# Substitutions in a minibinder against bacterial single-stranded DNA-binding protein

The surface this binder covered on bacterial single-stranded DNA-binding protein consisted of one face of a helix, the strands beside it and some charged loop residues. The 92-residue binder met it with its first two helices.

Target sequence: MVYVAAETNIRYKGEAMNNCMLTGYLYDDPTIERDEYSEYCEFTLITYEYVRNKKGKKKRYPTYLRLRAWDSGGRTIAKLGREGMKITVNASARNMEPEDDSVIIFRVNQFDFGCLDKE

Starting binder: GKELKKVIKLYNEANNILVKATDLYDKAKAKGDKKELKKARKVFSALATVYQLADQAFEEAKKGSSSFSSSSAKYKVKIMKEKLKEAKSILQ

Predicted starting complex, target first:
Amino acid sequence: MVYVAAETNIRYKGEAMNNCMLTGYLYDDPTIERDEYSEYCEFTLITYEYVRNKKGKKKRYPTYLRLRAWDSGGRTIAKLGREGMKITVNASARNMEPEDDSVIIFRVNQFDFGCLDKE
Amino acid sequence: GKELKKVIKLYNEANNILVKATDLYDKAKAKGDKKELKKARKVFSALATVYQLADQAFEEAKKGSSSFSSSSAKYKVKIMKEKLKEAKSILQ
């Protein structure tokens, strides 16, 4: 189940919200990435949308989201996360690079490894 | 304190189980053994709870004795023990 931020900031004048709840499965084993200044865990989350077609049949469409987790949370995900595991993430959408708004990643704020039955 | 020593002991036990779970996962993945992969994933999930509780206890201890509640630590130790027992049972 994928949560998209359903709340709008229209009711809260001048305030913006950037917070997503995402539940899905690890597409691959998470990896630790390092640069000169930081260490983070990077992984892809498969989420599903269920949409009815014109004949009323329910279809499942995958979406592949790129996530990054810093600090101790990132080390935990890299240590314990494996392809096929279910994970629920509270995340913020971010430009991959400050100057490049064409690629969005999700920064993990909090996570929980839930039920692990992928089937 | 006394509860922190228990947390450290359980944390170290989790490290040993993690080695076993990793070996199980790697072998199952190479064989395409879905049943064994599911078992390994369940162990990783149980270990995640242990490590998260251990990290919380370590952070509370770093903030000093006023932040580190004995009753909170006892509860964390209890849950950590339960999850490690679960993980060991799966690996048998």

All complexes here were modelled, so both the structures and the binding outcomes were predictions, not measurements. Each variant was compared with the baseline, the best design up to that point, and its substitutions were kept only if it came out ahead.

## Y to R at position 51

Binder Y51, in helix 2, lay against target K79 and L80. With arginine there, the complex was predicted to be far less stable. No reliable pose emerged, probably because a flexible, charged side chain replaced the ring poorly beside a leucine and a positive lysine.

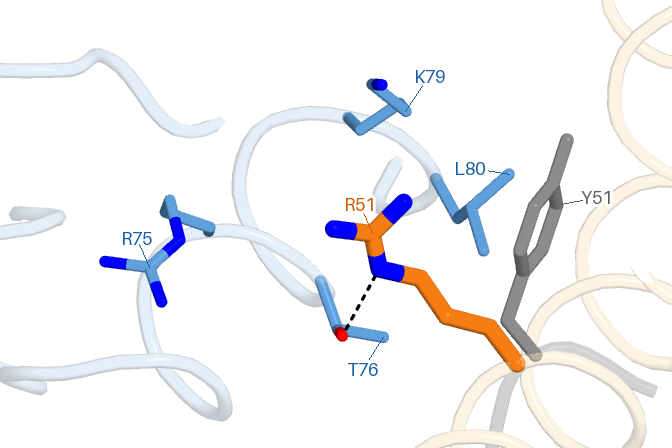
Y to R at position 51 near target R75, T76, K79 and L80, with the old side chain gray, the new one orange and target residues blue. Dashes in these pictures mark polar contacts in a single prediction; the text goes by what most predictions agree on, which may be fewer bonds.

## Y to F at position 25 and F to P at position 44

Binder Y25, in helix 1, hydrogen-bonded to target D29 and touched D29 and R82, while F44, in helix 2, covered target L80, R82 and M85. Against the baseline, this variant's predicted binding was far inferior, and it had no dependable placement. Proline removes the ring and disrupts helices, making it the likelier culprit, but neither substitution was tested alone.

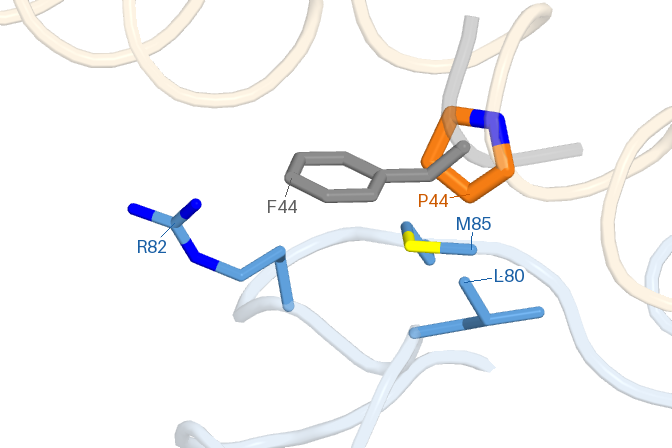
F to P at position 44, with target L80, R82 and M85.

## Y to R at position 25

This time binder Y25, the partner of target D29 and R82, changed alone. Arginine weakened predicted affinity severely, and the model could not settle on a pose. It might have paired with D29, but losing the ring and putting a positive charge beside R82 plausibly mattered more.

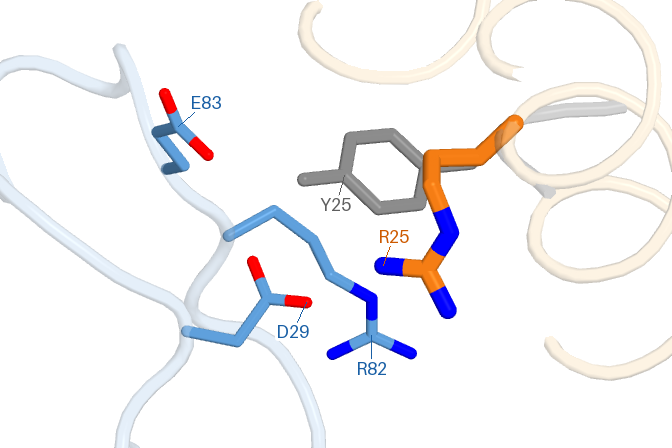
Y to R at position 25, laid onto the earlier design's pose, with target D29, R82 and E83.

## R to F at position 41

Binder R41, in helix 2, hydrogen-bonded to the backbone of target E83 and lay across E83, G84 and M85. With phenylalanine, predicted binding rose, and this variant became the baseline.

F41 kept only G84 and M85, a glycine and a nonpolar side chain that probably suited a flat ring. Elsewhere, binder L18 and L47 gained contact with target L80, and binder Q52 with target F111, while binder Y25 and K29 let go of target D29. Better nonpolar packing apparently outweighed the lost polar bonds.

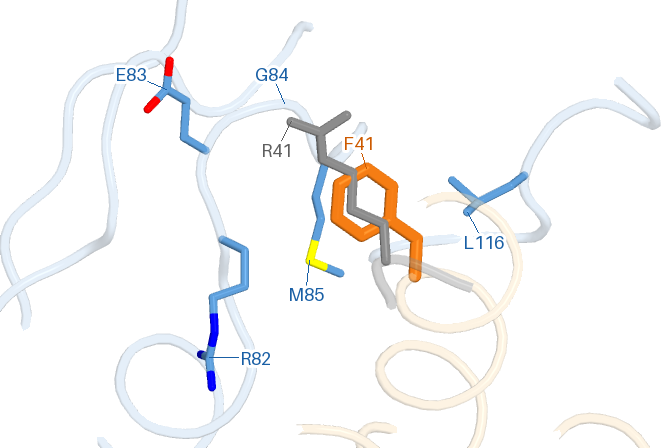
R to F at position 41, with target R82, E83, G84, M85 and L116.

## S to L at position 45

Binder S45, in helix 2, only grazed target F113. Compared with the baseline, leucine was predicted to reduce affinity sharply. L45 reached target F113, G114 and C115, and binder K38 met target L116, but binder F41 lost target G84. The branched side chain may have wedged the helix out of position.

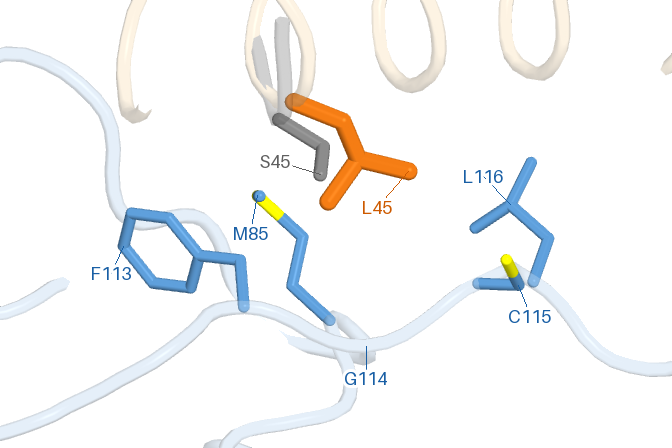
S to L at position 45, with target M85, F113, G114, C115 and L116.

## L to M at position 18

Binder L18, in helix 1, rested on target K79 and L80. Given methionine, the modelled complex was less stable. The partners were unchanged, so contacts did not explain the loss, though a more flexible chain may have cost more to hold in place.

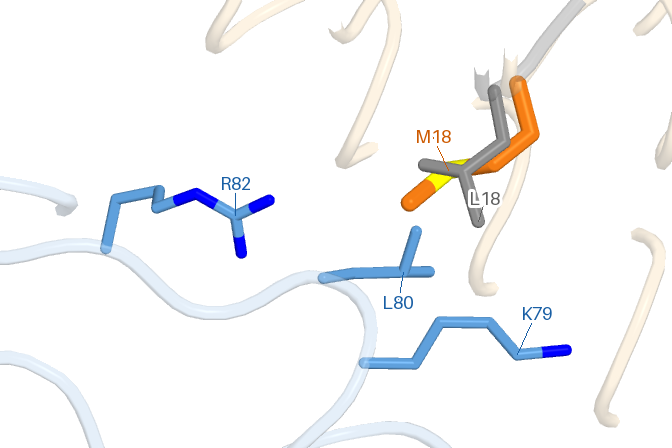
L to M at position 18, with target K79, L80 and R82.

## K to L at position 38 and S to L at position 45

In helix 2, binder K38 formed a salt bridge with target E119, and S45 brushed target F113. This variant's computed binding was far inferior to the baseline's.

L38 lost the bridge and scarcely reached target L116, while binder Y11 gained a hydrogen bond to target K79. L45 again met target F113, G114 and C115, and binder F41 again lost G84. Since L45 alone had been very costly, position 38 could not be judged.

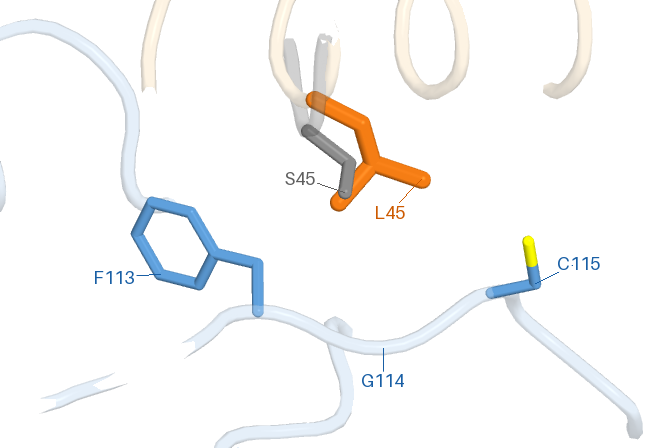
S to L at position 45, with target F113, G114 and C115.

## L to M at position 18 and D to W at position 55

Binder L18 touched target K79 and L80, and D55, in helix 2, touched target S72. The pair weakened predicted affinity drastically, leaving no trustworthy pose. M18 alone had done less harm, which suggested that tryptophan added to the damage, perhaps by crowding the target helix.

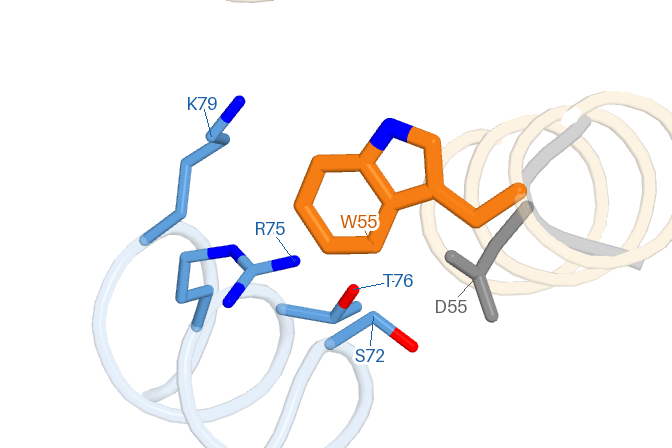
D to W at position 55, laid onto the earlier design's pose, with target S72, R75, T76 and K79.

## L to I at position 18

The baseline still had L18 against target K79 and L80. With isoleucine, predicted binding stayed about level, so leucine remained. I18 held both contacts, suggesting that either compact, branched side chain fitted here better than methionine.

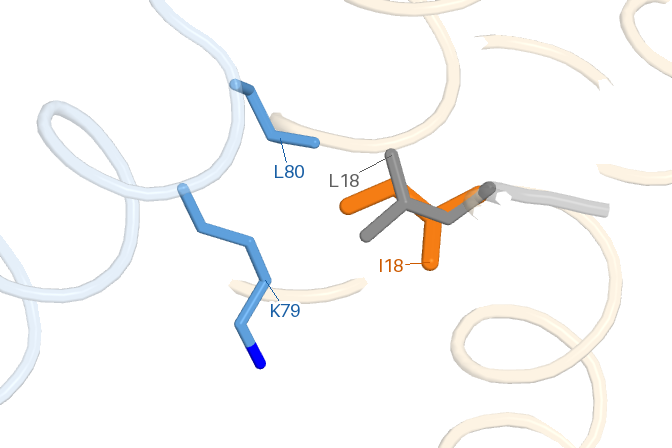
L to I at position 18, with target K79 and L80.

## S to A at position 45 and A to G at position 48

Binder S45 skimmed target F113, and A48, one helical turn along, packed against it. Together the substitutions were predicted to enhance affinity, and both entered the baseline.

A45 now packed against F113, while G48 lightly touched target T76, L80 and F113. Smaller side chains may have let helix 2 settle more comfortably on the target, although neither substitution could be credited separately.

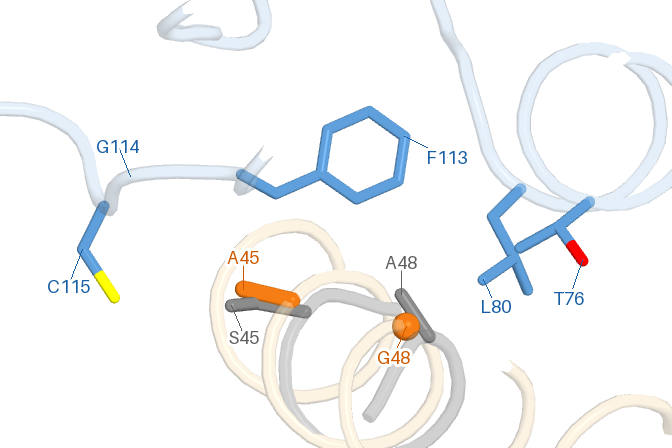
A to G at position 48 and S to A at position 45, with target T76, L80, F113, G114 and C115.

## I to A at position 8 and Q to N at position 52

Binder I8, in helix 1, had no lasting target contact, while Q52, in helix 2, packed against target F111 and hydrogen-bonded to its backbone. With both substitutions, the modelled complex was about as stable as before. The shorter N52 kept the packing without the bond, and binder Y51 gained target T76, so that bond seemed dispensable in this combination.

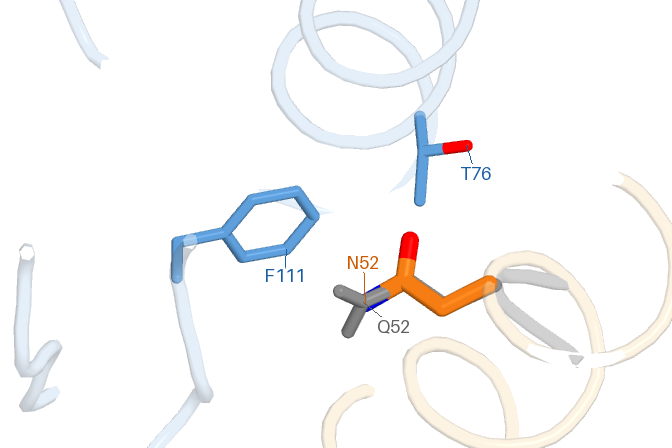
Q to N at position 52, with target T76 and F111.

## Y to L at position 25

By now binder Y25 touched only target R82. The leucine variant's predicted binding was far inferior to the baseline's, even though L25 still reached R82. The hydrogen bond to target D29 was already gone, so the likely loss was the ring itself, which can stack against arginine as leucine cannot.

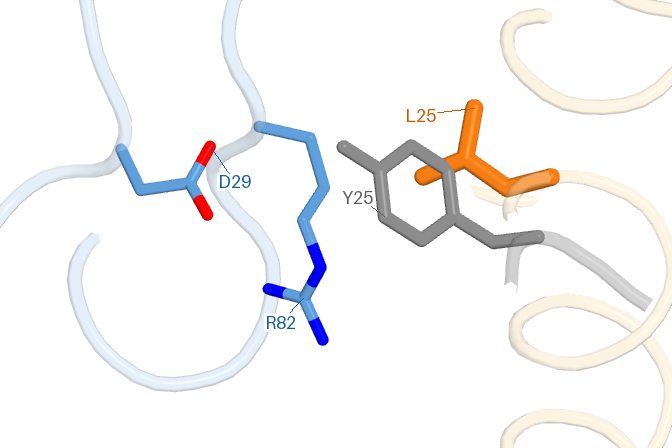
Y to L at position 25, with target D29 and R82.

## A to Y at position 45

Binder A45 sat against target F113. Tyrosine there weakened predicted affinity, despite keeping F113, adding target M85 and hydrogen-bonding to the backbone of target K86. As with leucine, extra contacts probably failed to pay for the bulk. The penalty was milder for this larger residue, but the baselines differed, so the two were not directly comparable.

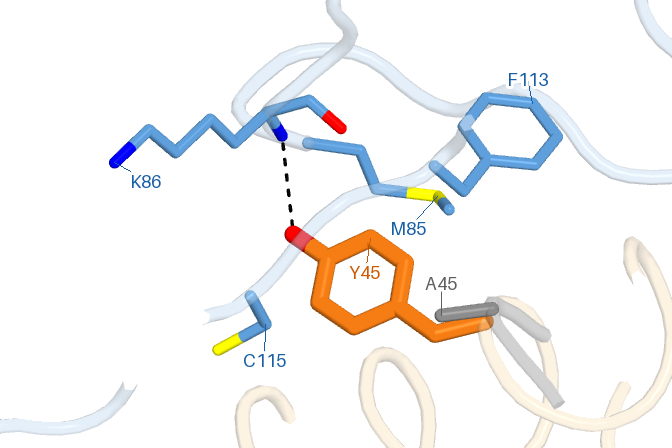
A to Y at position 45, with target M85, K86, F113 and C115.

## N to S at position 16

Binder N16, in helix 1, made no regular contact with the target. With serine, computed binding held roughly steady. S16 made none either, as expected for a position outside the interface.

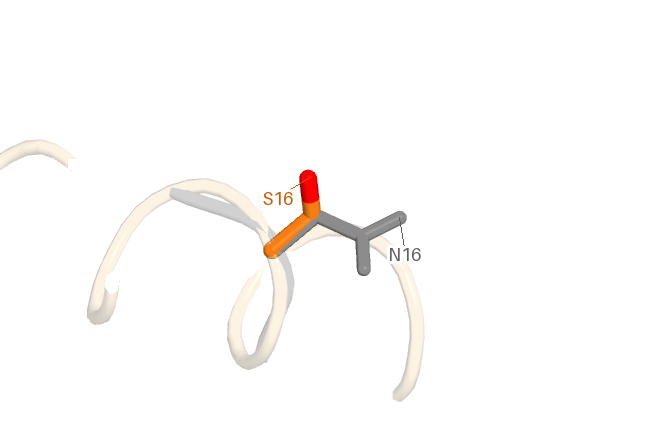
N to S at position 16, with no target residue close enough to draw.

## K to A at position 20

Binder K20, also in helix 1, had no consistent target partner. Alanine was predicted to preserve affinity and likewise had none. A salt bridge appeared between binder K42 and target E119, without evident benefit.

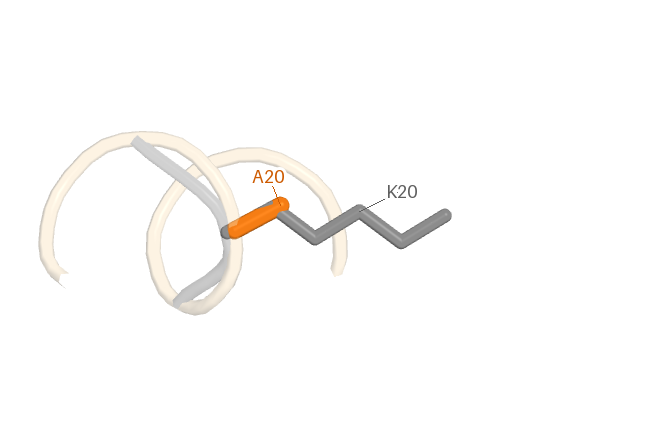
K to A at position 20, with no target residue close enough to draw.

## F to W at position 41 and Q to M at position 52

Binder F41 covered target G84 and M85, and Q52 held target F111 through packing and a backbone hydrogen bond. With both replaced, the predicted complex was far less stable.

W41 kept its partners, but M52 lost F111 and binder D55 lost target S72, while binder K29 gained a salt bridge with target E83. That end of helix 2 seemed to have loosened, whether through the larger ring, the methionine or both.

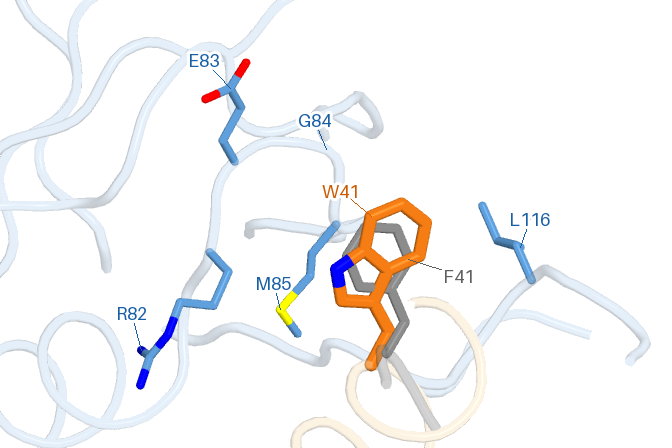
F to W at position 41, with target R82, E83, G84, M85 and L116.

## V to I at position 77

Binder V77, in helix 3, did not engage the target. The variant's predicted binding was essentially indistinguishable from the baseline's. I77 also stayed clear of the target, and the extra carbon seemed to be tolerated.

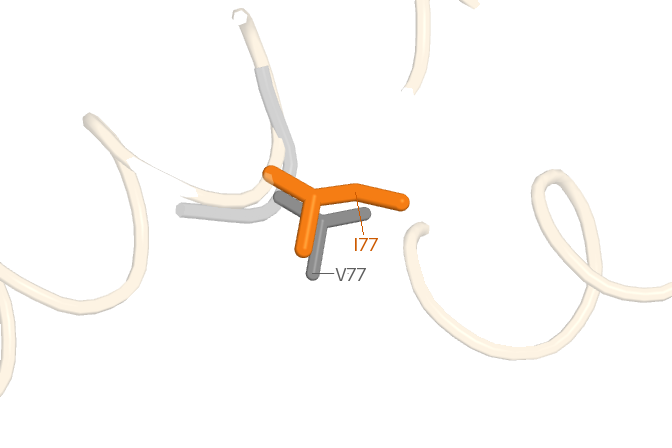
V to I at position 77, with no target residue close enough to draw.

## F to R at position 41 and K to Q at position 42

Binder F41 lay over target G84 and M85, whereas its neighbour K42 had no persistent target contact. The pair weakened predicted affinity. R41 kept both partners and regained its hydrogen bond to the target E83 backbone, and Q42 remained unengaged. Position 42 could have contributed, but the result agreed with the earlier preference for phenylalanine at position 41.

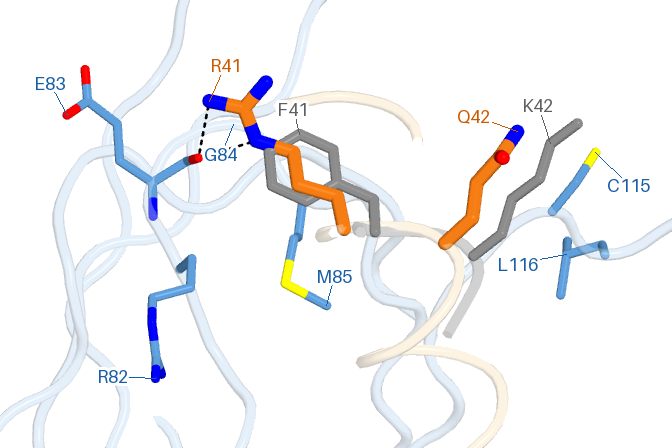
F to R at position 41 and K to Q at position 42, with target R82, E83, G84, M85, C115 and L116.

## The best design and what the target wanted

The best design carried R to F at position 41, S to A at position 45 and A to G at position 48. Its interface was modelled with confidence, and its predicted binding was far better than that of the start.

Final binder: GKELKKVIKLYNEANNILVKATDLYDKAKAKGDKKELKKAFKVFAALGTVYQLADQAFEEAKKGSSSFSSSSAKYKVKIMKEKLKEAKSILQ

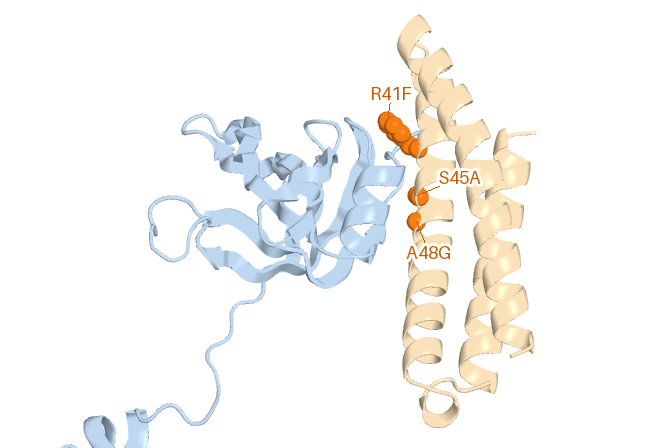
The whole final complex, with the target pale blue, the binder pale orange and side chains that differ from the start as orange spheres.

The predictions favored aromatic rings on the binder: Y25 against target R82, F41 over target G84 and M85, and Y51 on target K79 and L80. Binder F44 and L47 completed the cover around L80, though neither was varied alone. Binder position 18 suited leucine or isoleucine, and positions 45 and 48, facing target F113, did best as a small pair, alanine and glycine. Binder Q52 and D55 met target F111 and S72, with asparagine apparently acceptable at 52.

The predictions argued against arginine at binder positions 25, 41 and 51, leucine at 25, methionine at 18 and bulk at 45. Proline at 44, tryptophan at 41 or 55 and methionine at 52 were suspect, but were seen only in combinations. Overall, they favored well-fitted nonpolar packing over simply adding contacts or polar bonds.